User: A methionine on a target loop lies against the light chain of my starting antibody Fv. The target is an Rrf2 family transcriptional regulator from a Roizmanbacteria bacterium.

Target: MFTINNKSDYALLLVSHISSKKEFIPLSRLVVETKLPKRFIARIAADLARNGILESKEGKDGGYRLMKSLSKISLFDFLRVFEKDLRLVKCQISGYQCDFNRLCTHKNQLRQKIAGIFVNQLTNWTLQDLIKN

Starting Fv: VH: EVKLLESGPGLVQPSQTLSLTCTVSGFSIIVYGFSWVRQPPGKGLEWIAAIRPNGKKEYNSALKSRLSINRDTSKSQVFLKMNSLQTEDTAIYFCTRENTLQNEYYWGPGTMVTVSS VL: DIQMTQSPPSLSASLGDKVTITCQASQDIRKLLAWYQQKPGKAPRQLIRYANKLELGTPSRFSGSGSGRDFSFSISNVASEDIASYYCLQSYEPQTFGAGTKLEIK

Backbone model:
Amino acid sequence: MFTINNKSDYALLLVSHISSKKEFIPLSRLVVETKLPKRFIARIAADLARNGILESKEGKDGGYRLMKSLSKISLFDFLRVFEKDLRLVKCQISGYQCDFNRLCTHKNQLRQKIAGIFVNQLTNWTLQDLIKN
Amino acid sequence: EVKLLESGPGLVQPSQTLSLTCTVSGFSIIVYGFSWVRQPPGKGLEWIAAIRPNGKKEYNSALKSRLSINRDTSKSQVFLKMNSLQTEDTAIYFCTRENTLQNEYYWGPGTMVTVSS
Amino acid sequence: DIQMTQSPPSLSASLGDKVTITCQASQDIRKLLAWYQQKPGKAPRQLIRYANKLELGTPSRFSGSGSGRDFSFSISNVASEDIASYYCLQSYEPQTFGAGTKLEIK
């Protein structure tokens, strides 16, 4: 069953909050304004920065801001940050070793066609389609 | 292993249309962006066109009127067409796989195109 | 299009020197800047992503810095294998390359 975990939900909330502002937003402000646990926000923000969705800046004037506009961040790329077990779509990723690679059958063709439909839709949608500013 | 391989005509005449193909092997191209970059002999790199994962196309503004980029995801191929060739279009043409958010690029070996009478 | 002003156009260095190349963007490109090495007759090789993060296999004597509009690339302890042309590439808007810097060893 394809499911979205809580990290993806909170990451979307965090990105939505950050995208409404133009300056770097320090972690302490994000905690206060989102009312989410500090350790949880810190991990999510770091993961988003590591994957090029947020820009991070150290120092007293630092924090996080959006690396690129929401319209340039595909839903597929966003979900890949937190949904590392997207087994249905993993065969579409360069360098992924499929457990069923050598045993491909009609069942694997069906999964590949279904995965292709989901990946195509996820790449067509952007974070701007989900977030109103 | 991901491999990019450019193919094209080699020698073409002025005013003709250039057709280049980038063949990708290893994995599906649906989730990646692709671009074409050229390098005239002895000169620098010039980005010319890209196609994003969502199918959106971008062109170098100076060349846009002569360019068309397309892809066929079922054949794992990316195409570039350039109309009205001139001798100044003589260059090595590279295909690249890109993920601009991840700031990560993979390059093919390039194919030489000579525009000469 | 975003203009990328790369300087200097050429460098001559002795073995062991530190050299620095700069790129200036015409607008804020965040950290969406890559650095490339191209040896004669070869395809370009990416050395750095996100302005300052080394690609796997890039020697630690290479470094990058910067954010926004001003970016630097440095080679400490220059070696003979570093003879190449170097390019910056911005990917915030439709991609543009810097004009390149040729590095030669005296």

How do they meet?

Reply: Numbering sequentially along each chain, that is target Met67, which touches light-chain Arg30, Leu32 and Tyr50. Heavy-chain CDR-H1 rests on another patch, including target Phe76, Ser94 and Thr123. All structures and outcomes here are computed predictions, untested by experiment. Each round is compared with the reference, the best design so far.

User: So if I introduce heavy-chain N99D, does predicted binding go down?

Reply: No, it goes up. In CDR-H3, Asn99 only grazes target Arg80, whereas Asp99 forms a salt bridge with it, which probably outweighs the like charge of nearby target Asp77. CDR-H2 also gains contacts with target Ser71, Lys72 and Asn124, while light-chain Arg30 leaves target Glu55. This becomes the reference.

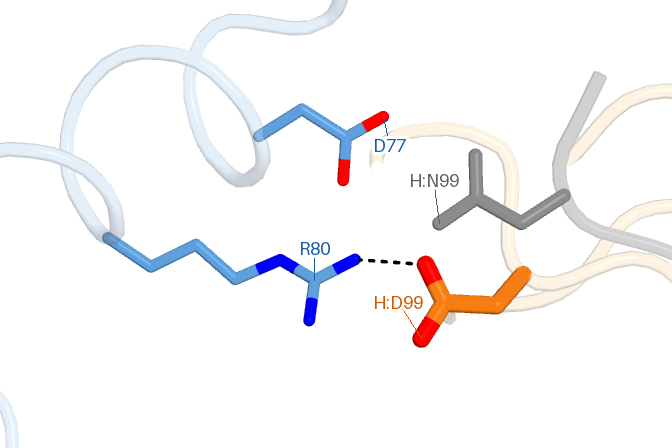
Heavy-chain N99D beside target Asp77 and Arg80, with the old side chain gray, the new one orange and target residues blue. Only one of the repeated predictions is pictured each time, with dashes for its possible hydrogen bonds; the description keeps to bonds found in a majority of the models.

User: Does heavy-chain V31I impair binding?

Reply: No, predicted binding is left intact. Val31 in CDR-H1 sits against target Phe76 and Thr123. The larger isoleucine keeps both and reaches target Ile93, to no clear benefit, so valine stays.

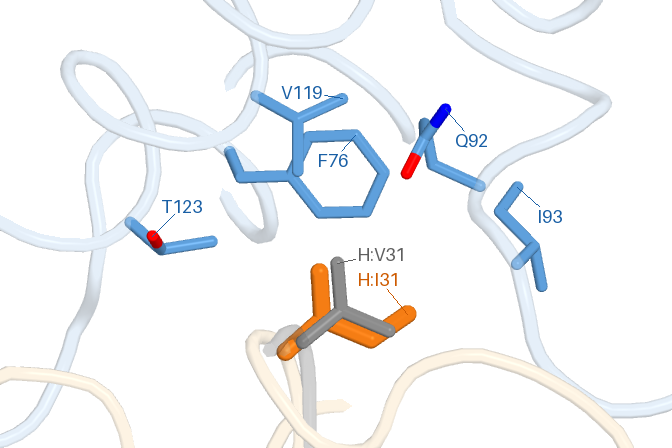
Heavy-chain V31I with target Phe76, Ile93 and Thr123.

User: Classify heavy-chain N54H: enhancing, neutral or detrimental?

Reply: Detrimental to modelled affinity. Histidine keeps this CDR-H2 position's contact with target Asn124 and adds Thr126. However, heavy-chain Arg52 loses target Ser71 and Lys72, and heavy-chain Leu101 loses its backbone hydrogen bond to target Asp77. The bulkier ring may shift the loops.

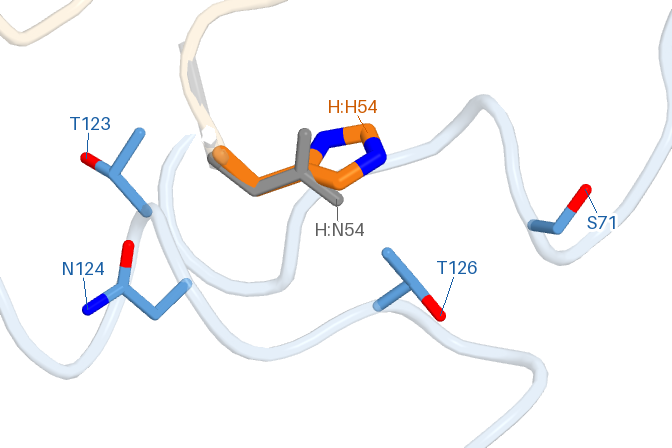
Heavy-chain N54H with target Ser71, Asn124 and Thr126.

User: Does light-chain Y50F make this a better binder?

Reply: No, it is predicted to be about the same. Both rings touch target Gly52 from CDR-L2. Phenylalanine adds target Met67, while the bond from heavy-chain Leu101 to target Asp77 disappears. The hydroxyl seems dispensable here, but the reference keeps tyrosine.

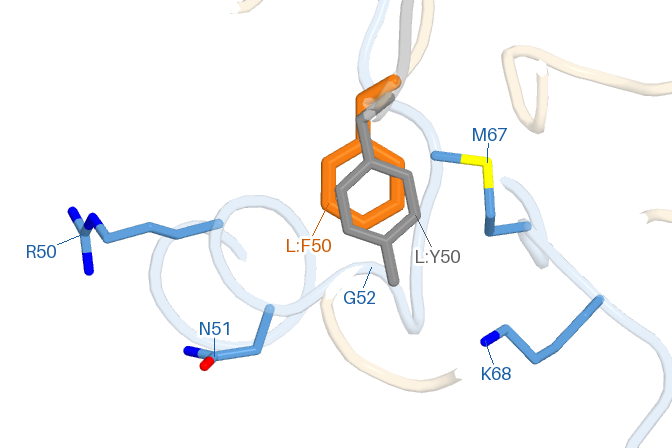
Light-chain Y50F with target Gly52 and Met67.

User: Explain what heavy-chain Y105F with light-chain L32M and P94G does.

Reply: Together they enhance predicted binding. In CDR-L1, Met32 lies against target Met67 and Lys68, as leucine does. The other two positions, in CDR-H3 and CDR-L3, make no lasting target contact before or after. The contacts don't explain the gain, and no single mutation can take the credit. All three join the reference.

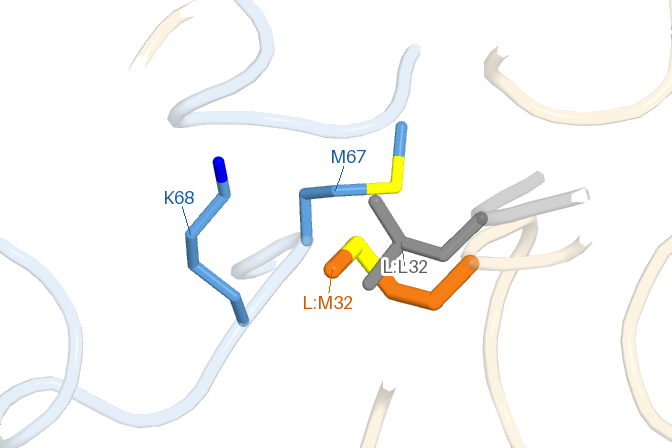
Light-chain L32M with target Met67 and Lys68.

User: Up, down or flat: expected binding after heavy-chain T100V?

Reply: Down. Thr100 in CDR-H3 hydrogen-bonds to target Asp77 and has a backbone bond with target Lys68. Valine, similarly shaped but without a hydroxyl, holds Lys68 and loses Asp77. Heavy-chain Leu101 and Gln102 also lose their bonds to target Asp77 and Asn51, respectively, suggesting that threonine steadies the loop.

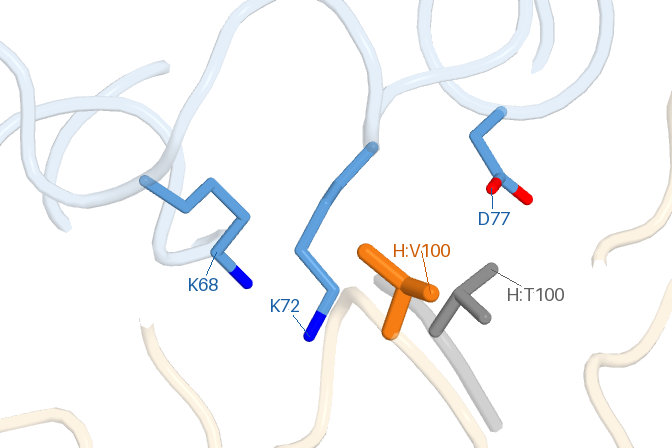
Heavy-chain T100V with target Lys68 and Asp77.

User: If I introduce heavy-chain V31I into the current reference, does binding drop?

Reply: No, it holds steady in the prediction. Either side chain touches target Phe76 and Thr123, though heavy-chain Phe27 now slips off target Ser94. The extra carbon again brings no clear gain, and valine stays.

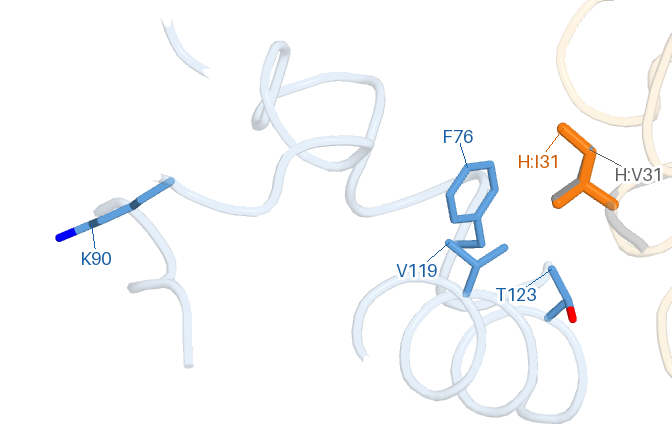
Heavy-chain V31I with target Phe76 and Thr123.

User: Does combining heavy-chain V31I and T100V with light-chain E93D impair binding?

Reply: Yes, predicted binding is severely impaired. Heavy-chain Val100 loses the bonds to target Lys68 and Asp77, and neighbouring Leu101 loses target Asn51, Val81 and its Asp77 bond. Heavy-chain Ile31 trades target Thr123 for Ile93 and Val119. In CDR-L3, Asp93 brushes target Lys72, where glutamate has no steady partner. T100V probably contributes, since it hurts alone, but the combination fares worse.

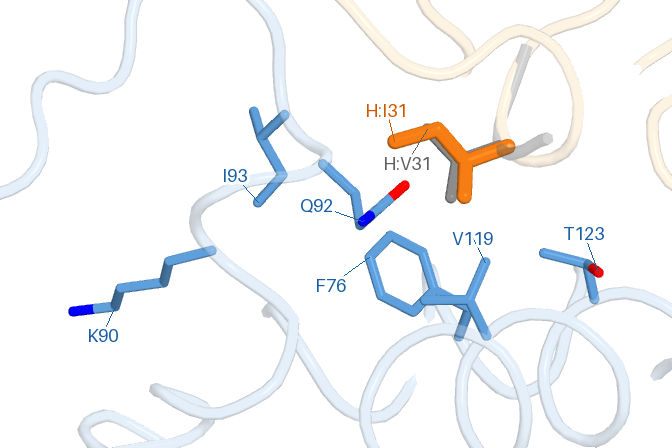
Heavy-chain V31I with target Phe76, Ile93 and Val119.

User: How would you classify heavy-chain K56R?

Reply: Neutral for computed affinity. Neither lysine nor arginine at this CDR-H2 position engages the target steadily, and the charge is conserved. The reference stands.

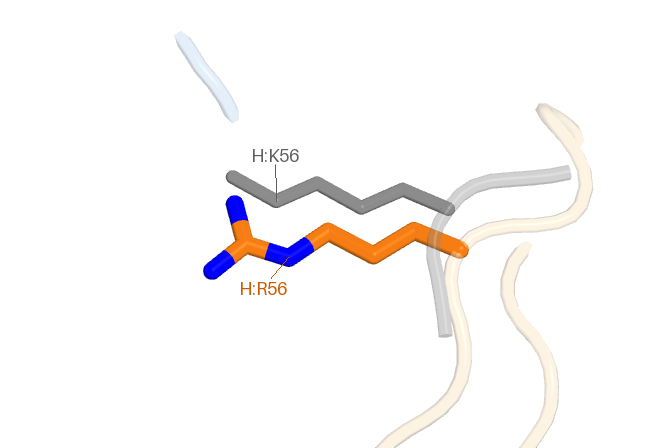
Heavy-chain K56R, with no target residue near enough to draw.

User: Does heavy-chain R52F make a better binder?

Reply: No, the prediction is much the same. Arg52 in CDR-H2 hydrogen-bonds to the backbone of target Ser71 and leans on target Lys72. Phenylalanine does neither, so those contacts appear to contribute little. It is not carried forward.

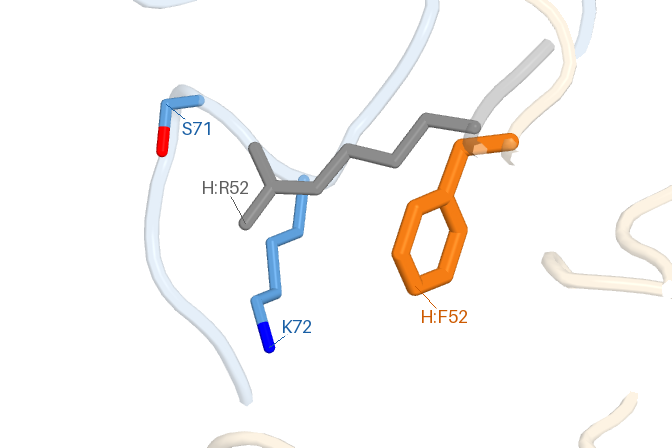
Heavy-chain R52F with target Ser71 and Lys72.

User: Explain what heavy-chain S28G and L101R with light-chain Y92L do.

Reply: They greatly impair predicted binding. Leu101 in CDR-H3 nestles among target Asn51, Ile53, Asp77, Arg80 and Val81. Arginine keeps Asn51 and Asp77 but gives up the hydrophobic partners and brings positive charge near Arg80, whose salt bridge with heavy-chain Asp99 is lost. Light-chain Leu92 retains the backbone bond to target Lys72 and adds Lys68. Heavy-chain position 28 remains unengaged, while neighbouring Phe27 gains target Cys91 and Gln92. L101R is the likeliest cause, though it is not isolated.

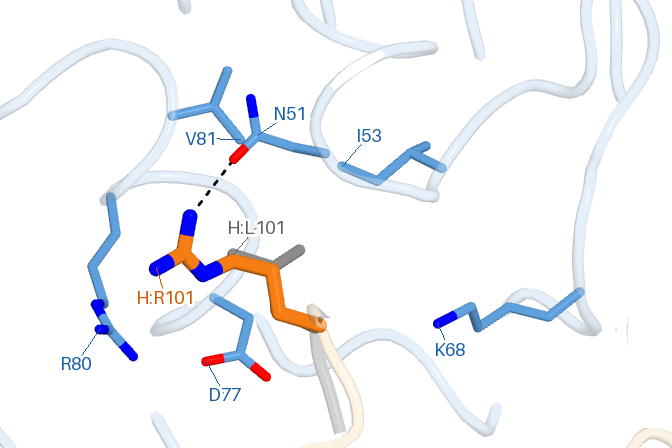
Heavy-chain L101R with target Asn51, Ile53, Asp77, Arg80 and Val81.

User: Up, down or flat: expected binding after heavy-chain R52Q and L101E with light-chain Y50E?

Reply: Far down. The antibody cannot be placed reliably, so its new contacts are unknown. In the reference, heavy-chain Arg52 meets target Ser71 and Lys72, and light-chain Tyr50 meets target Gly52, Met67 and Lys68. Replacing heavy-chain Leu101 with glutamate would put negative charge in a partly hydrophobic site beside target Asp77. That is plausibly costly, but the three effects cannot be separated.

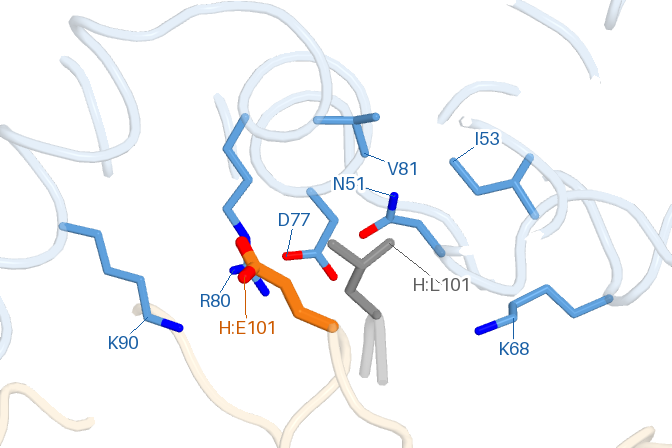
Heavy-chain L101E, laid onto the reference pose, with target Ile53, Asp77, Arg80 and Val81.

User: If I introduce heavy-chain N54R and T100S with light-chain R30F, does predicted binding go down?

Reply: Yes, it drops steeply. In CDR-L1, Phe30 keeps target Met67 but loses Arg65 and the bond to Leu66's backbone. Heavy-chain Ser100 holds target Lys68 yet misses Asp77, so a hydroxyl alone may not suffice. Heavy-chain Arg54 adds target Thr126 and a bond to Asn124's backbone, while heavy-chain Val31 loses target Thr123 and heavy-chain Arg52 disengages. No one mutation can be blamed.

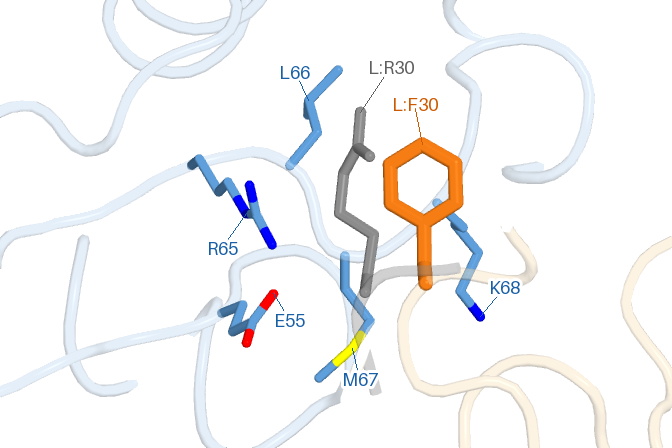
Light-chain R30F with target Arg65, Leu66 and Met67.

User: Does heavy-chain S28L impair binding?

Reply: No, modelled binding is left intact. Ser28 in CDR-H1 has no steady partner, and leucine only skims target Val119, probably burying too little to matter. Serine stays.

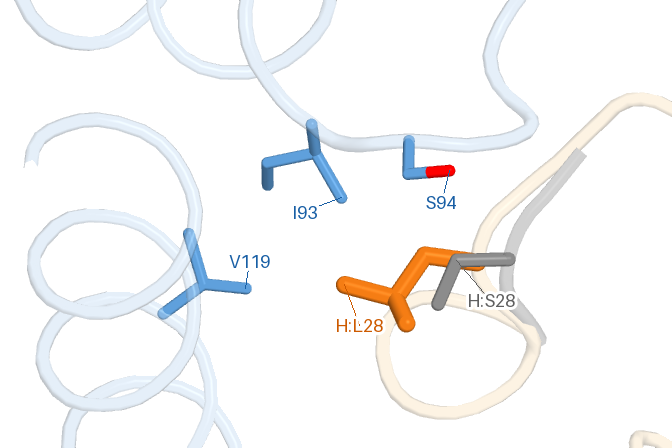
Heavy-chain S28L with target Ile93, Ser94 and Val119.

User: Which design comes out best, and what does this target want?

Reply: The best carries heavy-chain N99D and Y105F with light-chain L32M and P94G. It is predicted to bind far better than the start, with a confidently modelled interface.

Sequence: VH: EVKLLESGPGLVQPSQTLSLTCTVSGFSIIVYGFSWVRQPPGKGLEWIAAIRPNGKKEYNSALKSRLSINRDTSKSQVFLKMNSLQTEDTAIYFCTREDTLQNEFYWGPGTMVTVSS VL: DIQMTQSPPSLSASLGDKVTITCQASQDIRKMLAWYQQKPGKAPRQLIRYANKLELGTPSRFSGSGSGRDFSFSISNVASEDIASYYCLQSYEGQTFGAGTKLEIK

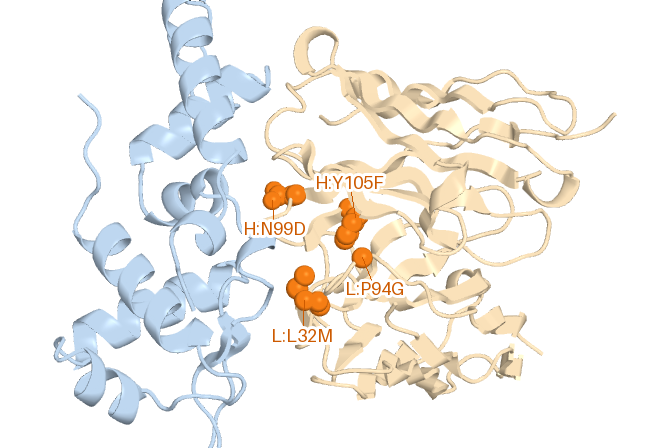
The whole final complex, with the target pale blue, the binder pale orange and side chains that differ from the start as orange spheres.

The predictions favor a heavy-chain CDR-H3 fitted to the target helix bearing Asp77, Arg80 and Val81: an acidic residue at 99 for Arg80, threonine at 100 to bond with Asp77, and hydrophobic leucine at 101 against target Ile53 and Val81. Around target Met67 and Lys68, they favor light-chain Met32, as part of its trio, and an aromatic ring at 50, with light-chain Arg30 bonding to the target backbone. Valine suffices at heavy-chain 31, and heavy-chain 28, 52 and 56 tolerate the single mutations tried.

They disfavor valine at heavy-chain 100 and histidine at heavy-chain 54. On the weaker evidence of combined mutations, they also argue against either charge at heavy-chain 101.